Researcher: The starting design is a nanobody against a family 16 glycosyl hydrolase from Micrococcaceae.

Target: MRTSDRDPKYHPVLILWPNNNTSPNCAEIDYAEGTSDTSKIKFFLHYACSGSNFQTQRAQTIDTTQWHNYAVQWTPSGITGYIDGVPWFTDTDPAHQPTAGMHQTIQLDWFPDGTATKPSQMQVDWVRVYA

Starting binder: QVQLVESGGGLVQPGGSLRLSCAASGIIFSISYVGWYRQAPGKQRELVARSDPGGGTEYADSVKGRFTISRDNDKSTVYLQMNSLKPEDTAVYYCNIIYREPSSGLRRESWGQGTQVTVSS

How does it sit?

Modeller: All structures and verdicts here come from prediction, not measurement. Numbering runs sequentially along each chain, without an antibody scheme. The binder's CDR1 lies against target W17, C26, H46 and F54. CDR2 and nearby framework residues meet the target's F111–D113 loop, while CDR3 reaches its W17, Q107 and acidic E28 and D109.

Researcher: What does S30G+S104Y do in the binder?

Modeller: The calculation disfavors it. Binder S30 hydrogen-bonds to the backbone of target A48 and C49 and touches F54, while the S104 backbone bonds to target H103. The variant has no reliable pose. Losing the S30 hydroxyl may matter, but neither mutation is isolated.

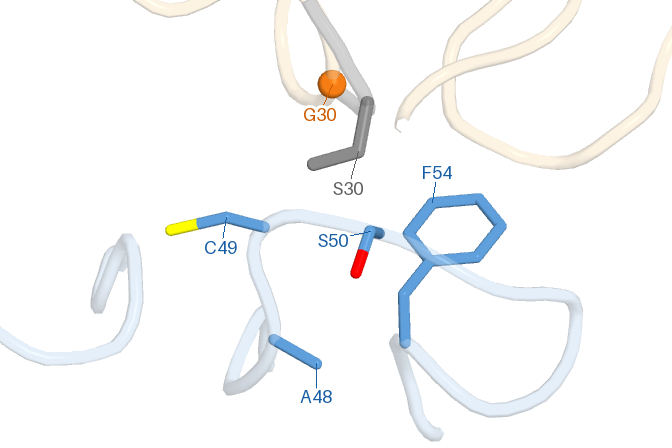
S30G near target A48, C49 and F54, with the old side chain gray, the new orange and target residues blue. These views use one predicted model apiece and draw its polar contacts as dashes; only those that persist from model to model count as bonds in the text.

Researcher: And P53K+R107N?

Modeller: This pair is favored and becomes the parent sequence, the basis for comparison. Binder P53 only rests on target F54. Lysine forms salt bridges with target D30 and E33, lies along F44 and H46, and hydrogen-bonds to H46 and, through its backbone, Q55. Binder N107 trades arginine's salt bridge to target D109 for a hydrogen bond and gives up Q107 and F111. A long, positive side chain plausibly suits the acidic strands, though the credit belongs to the pair.

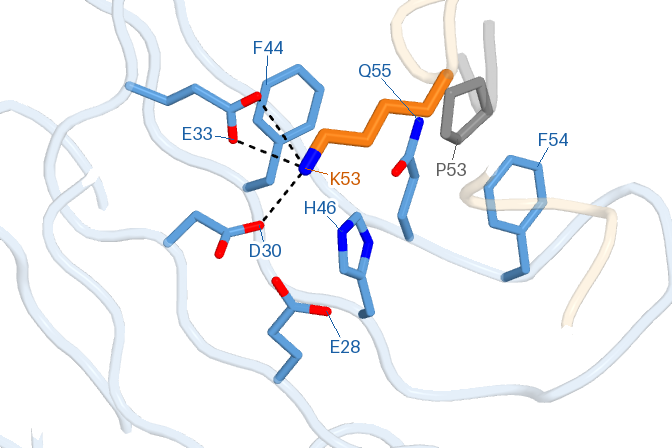
P53K among target D30, E33, F44, H46 and F54.

Researcher: How does G105D fare?

Modeller: It is strongly disfavored. Binder G105, in CDR3, only grazes target W17 and Q107, whereas aspartate sits against T35 and F44 in a different pose. Negative charge may be unwelcome near this acidic surface.

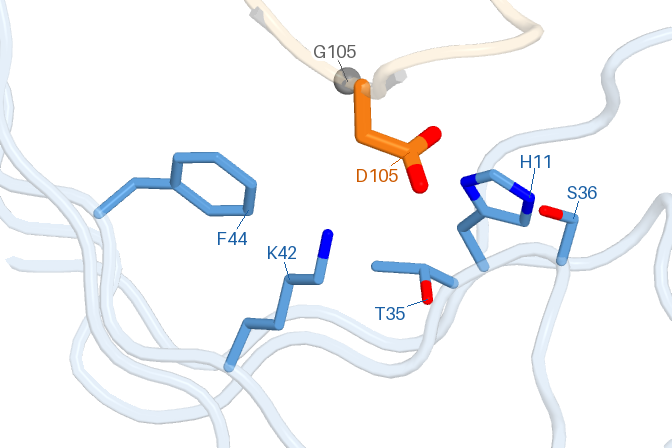
G105D near target T35 and F44, with the old binder laid onto the new pose.

Researcher: What about K53N+E101Y?

Modeller: The calculation heavily disfavors it, and no dependable pose emerges. Binder E101 hardly meets target W17, but K53 pairs with target D30 and E33, which a short, neutral asparagine cannot do. That loss is the likelier cause, although the tyrosine could contribute.

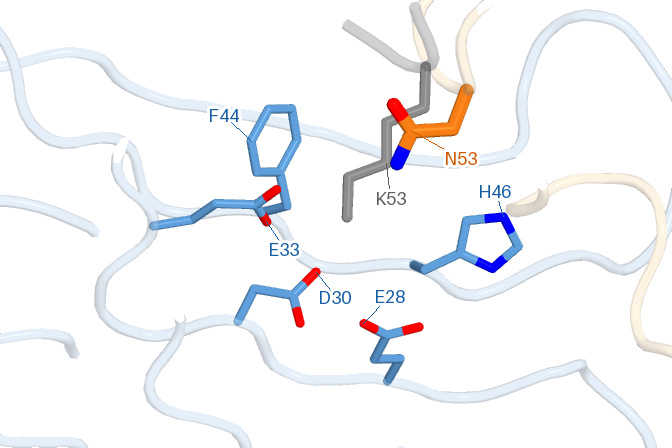
K53N with target E28, D30, E33 and H46.

Researcher: What happens with R100I?

Modeller: It is disfavored by a wide margin. In the parent sequence, this CDR3 arginine lies on target W17 and forms salt bridges with E28, D30 and D109. With isoleucine, the binder cannot be placed confidently, suggesting that hydrophobic bulk cannot replace arginine's charge and reach.

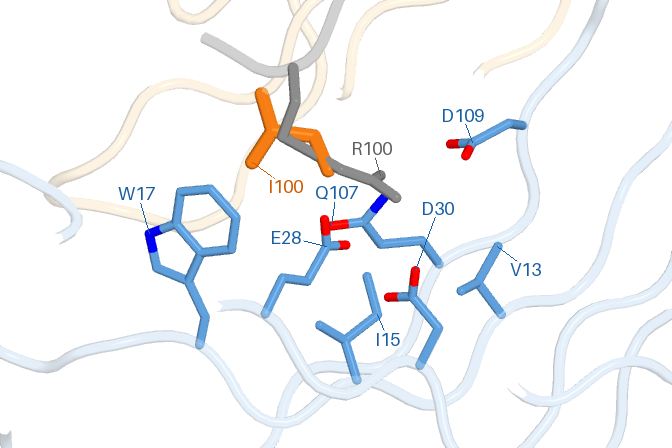
R100I with target W17, E28, D30 and D109.

Researcher: And S30N+G105D?

Modeller: This variant is also strongly disfavored. Binder S30 touches target F54 and binder G105 skims target W17 and Q107, but their replacements have no trustworthy pose. G105D does badly alone, so little can be concluded about S30N.

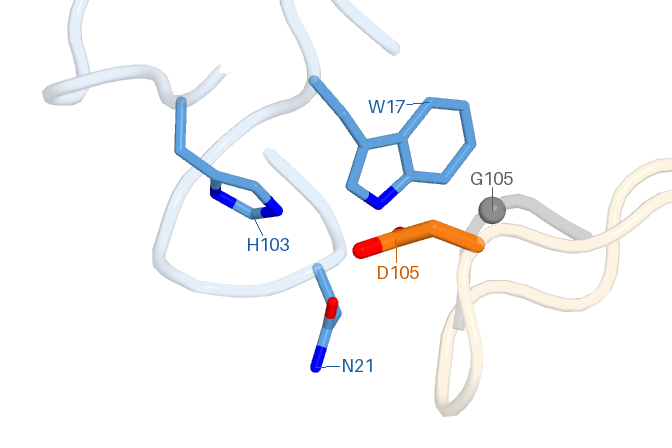
G105D near target W17, N21 and H103, with the variant laid onto the earlier design's pose.

Researcher: What does I28P do?

Modeller: The calculation favors it, so it joins the parent sequence. In CDR1, isoleucine touches target C26, while proline touches both C26 and C49. Binder F29 and S30 gain backbone-to-backbone hydrogen bonds with target C49, and S30 also meets target S50. Proline's rigid ring may hold the loop in a suitable shape, apparently outweighing losses elsewhere, including binder R100's salt bridge to target D30.

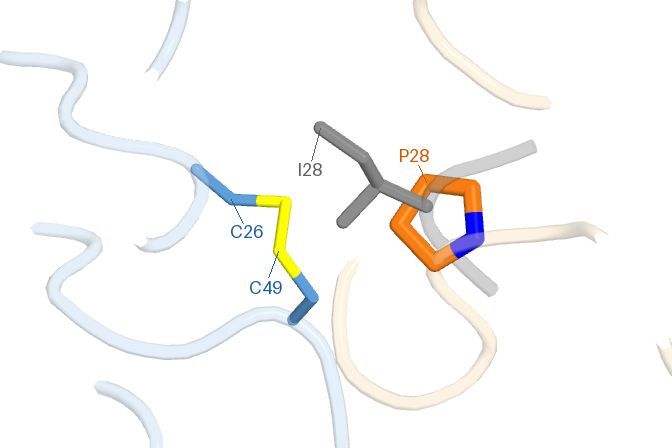
I28P beside target C26 and C49.

Researcher: How about G105R?

Modeller: The calculation is essentially indifferent, and glycine stays. Arginine keeps the backbone hydrogen bond to target Q107 and adds packing against W17 and T105, while binder P28 loses target C26. There is evidently room for a side chain, so aspartate's problem is probably not size.

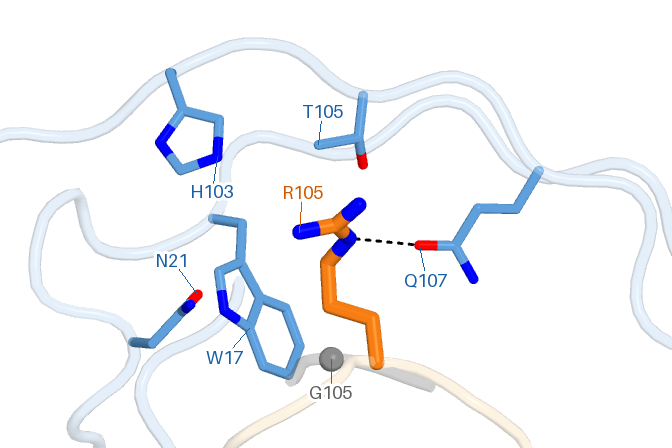
G105R with target W17, T105 and Q107.

Researcher: And I31F?

Modeller: It is disfavored. Phenylalanine retains isoleucine's contacts with target C26, H46 and F54 and adds C49. However, binder P28 loses both target cysteines, and binder F29 loses its backbone bond to C49. The larger ring may displace its own CDR1 neighbours.

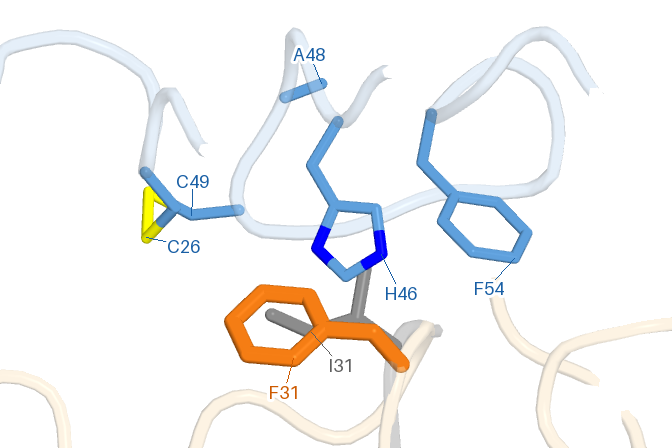
I31F among target C26, H46, C49 and F54.

Researcher: What comes of S30Q+Y33M?

Modeller: The outcome is about neutral, leaving the parent sequence unchanged. Binder S30 contacts target C49, S50, G51 and F54; glutamine keeps F54 and bonds to the backbone of A48 and C49. Methionine covers target F111 as tyrosine does. Binder P28 and F29 lose their cysteine contacts, which the new bonds may offset.

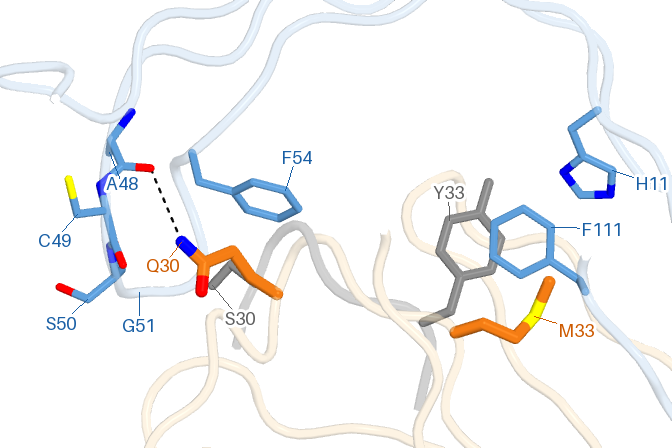
S30Q+Y33M with target A48, C49, F54 and F111.

Researcher: And S30I+G105F?

Modeller: The calculation sharply disfavors this combination. Isoleucine lies against target C49, S50 and F54 without serine's hydrogen bonds to C49 and G51. Phenylalanine merely brushes target T105, I106 and Q107, losing glycine's backbone bond to Q107. Binder P28 and F29 again lose the cysteines. Lost hydrogen bonding at either site could be responsible.

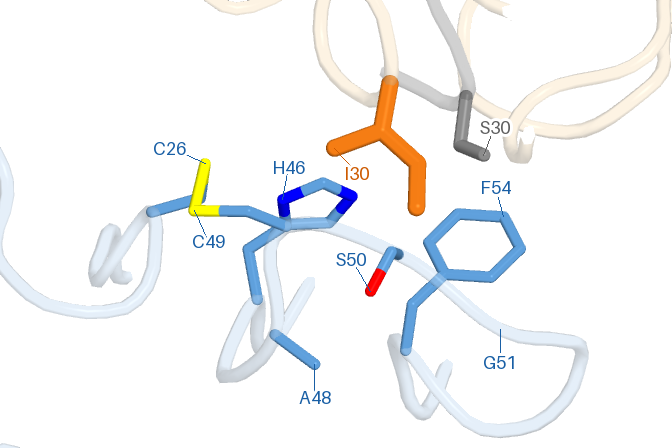
S30I beside target C49, S50, G51 and F54.

Researcher: What does N107Y do?

Modeller: It is heavily disfavored. Binder N107 rests against target D109, whereas tyrosine, in a shifted pose, bonds to E28 and Q55 and touches H46 and F54. Binder P28 loses target C26, and binder N73 loses its backbone bond to target G51. The ring may not fit the original arrangement.

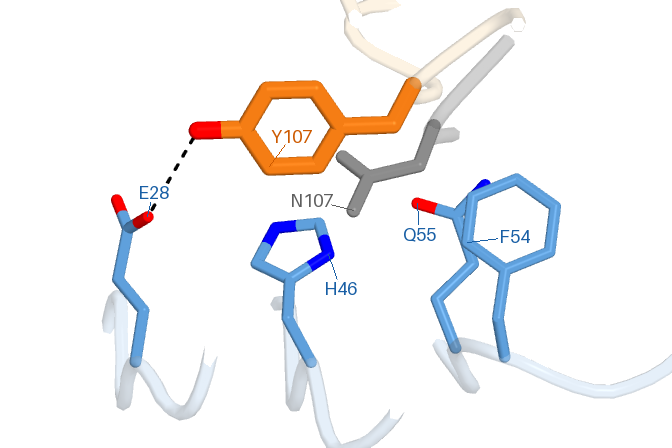
N107Y near target E28, H46, F54 and Q55, with the old binder laid onto the new pose.

Researcher: How does Y33W+P102F fare?

Modeller: It is favored by the calculation, and both mutations enter the parent sequence. Tryptophan keeps tyrosine's contact with target F111, offering a broader ring. In CDR3, P102 scarcely reaches target W17, N21 and T22; phenylalanine settles against N21 and T22 and bonds through its backbone to W17. Binder K53 gains a salt bridge to target E28, and binder R100 gains one to D30, plus contact with I15. Better packing may seat these charges more effectively, but the mutations' shares cannot be separated.

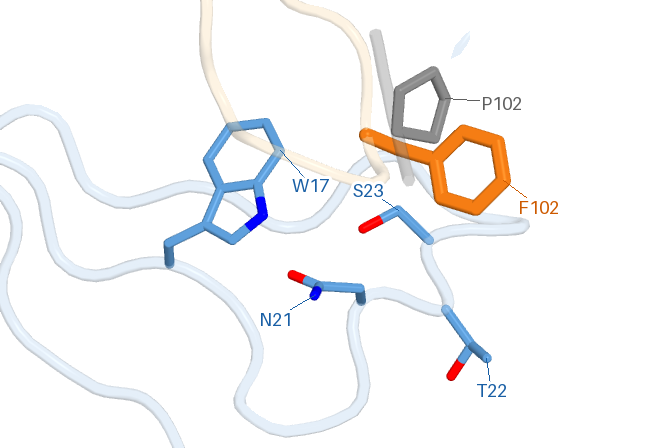
P102F with target W17, N21 and T22.

Researcher: What about R50Y?

Modeller: The calculation disfavors it. This CDR2 arginine hydrogen-bonds to the backbone of target P112, whereas tyrosine leans on F111. Binder E58 gains a bond to target S36, apparently too little to compensate for the lost backbone bond or positive charge.

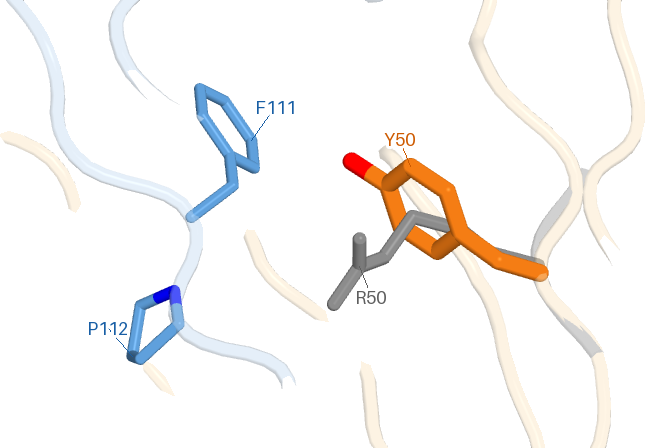
R50Y beside target F111 and P112.

Researcher: And I98T+R100Q?

Modeller: That variant is strongly disfavored. Threonine preserves isoleucine's contact with target F111. Glutamine keeps target W17 and bonds to Q107, but loses arginine's packing on V13 and I15 and its salt bridges to E28, D30, E33 and D109. Binder G105 and N107 also lose contacts. Together with R100I, this points to the missing arginine, though I98T may contribute.

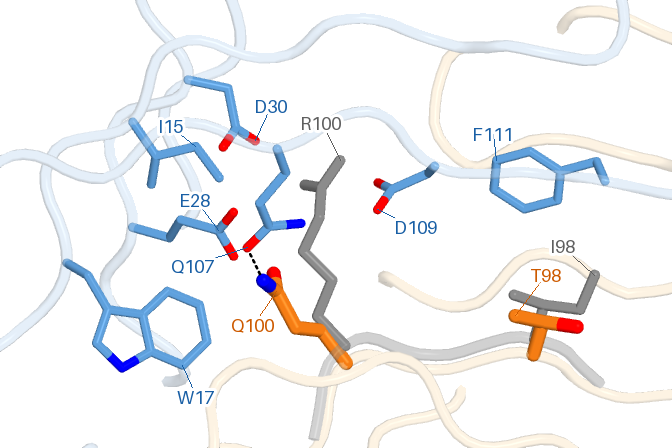
I98T+R100Q with target W17, E28, D30, Q107, D109 and F111.

Researcher: Which design comes out best overall?

Modeller: The one carrying I28P+Y33W+P53K+P102F+R107N. It is strongly favored over the start, with a confidently predicted interface.

Final binder: QVQLVESGGGLVQPGGSLRLSCAASGIPFSISWVGWYRQAPGKQRELVARSDKGGGTEYADSVKGRFTISRDNDKSTVYLQMNSLKPEDTAVYYCNIIYREFSSGLNRESWGQGTQVTVSS

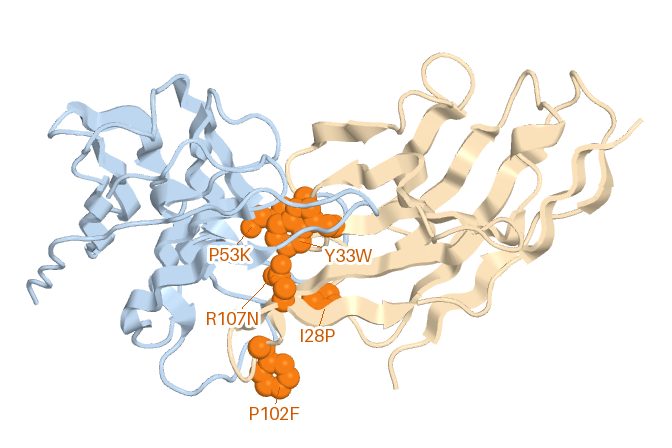
The final complex, with the target pale blue, the binder pale orange and side chains that differ from the start as orange spheres.

Researcher: What does this target want from a binder?

Modeller: The predictions favor long, positive side chains at binder positions 53 and 100, facing the target's acidic E28, D30, E33 and D109, and arginine at 50 for the backbone of target P112. In CDR1, they favor proline at 28, a hydrogen-bonding residue at 30 and isoleucine over phenylalanine at 31, fitted around target C26, C49 and F54. Large aromatics at binder 33 and 102 are favored as a pair, covering target F111, N21 and T22. The predictions argue against removing those positive charges, placing aspartate at binder 105 or tyrosine at 107, and adding bulk at the expense of backbone hydrogen bonds.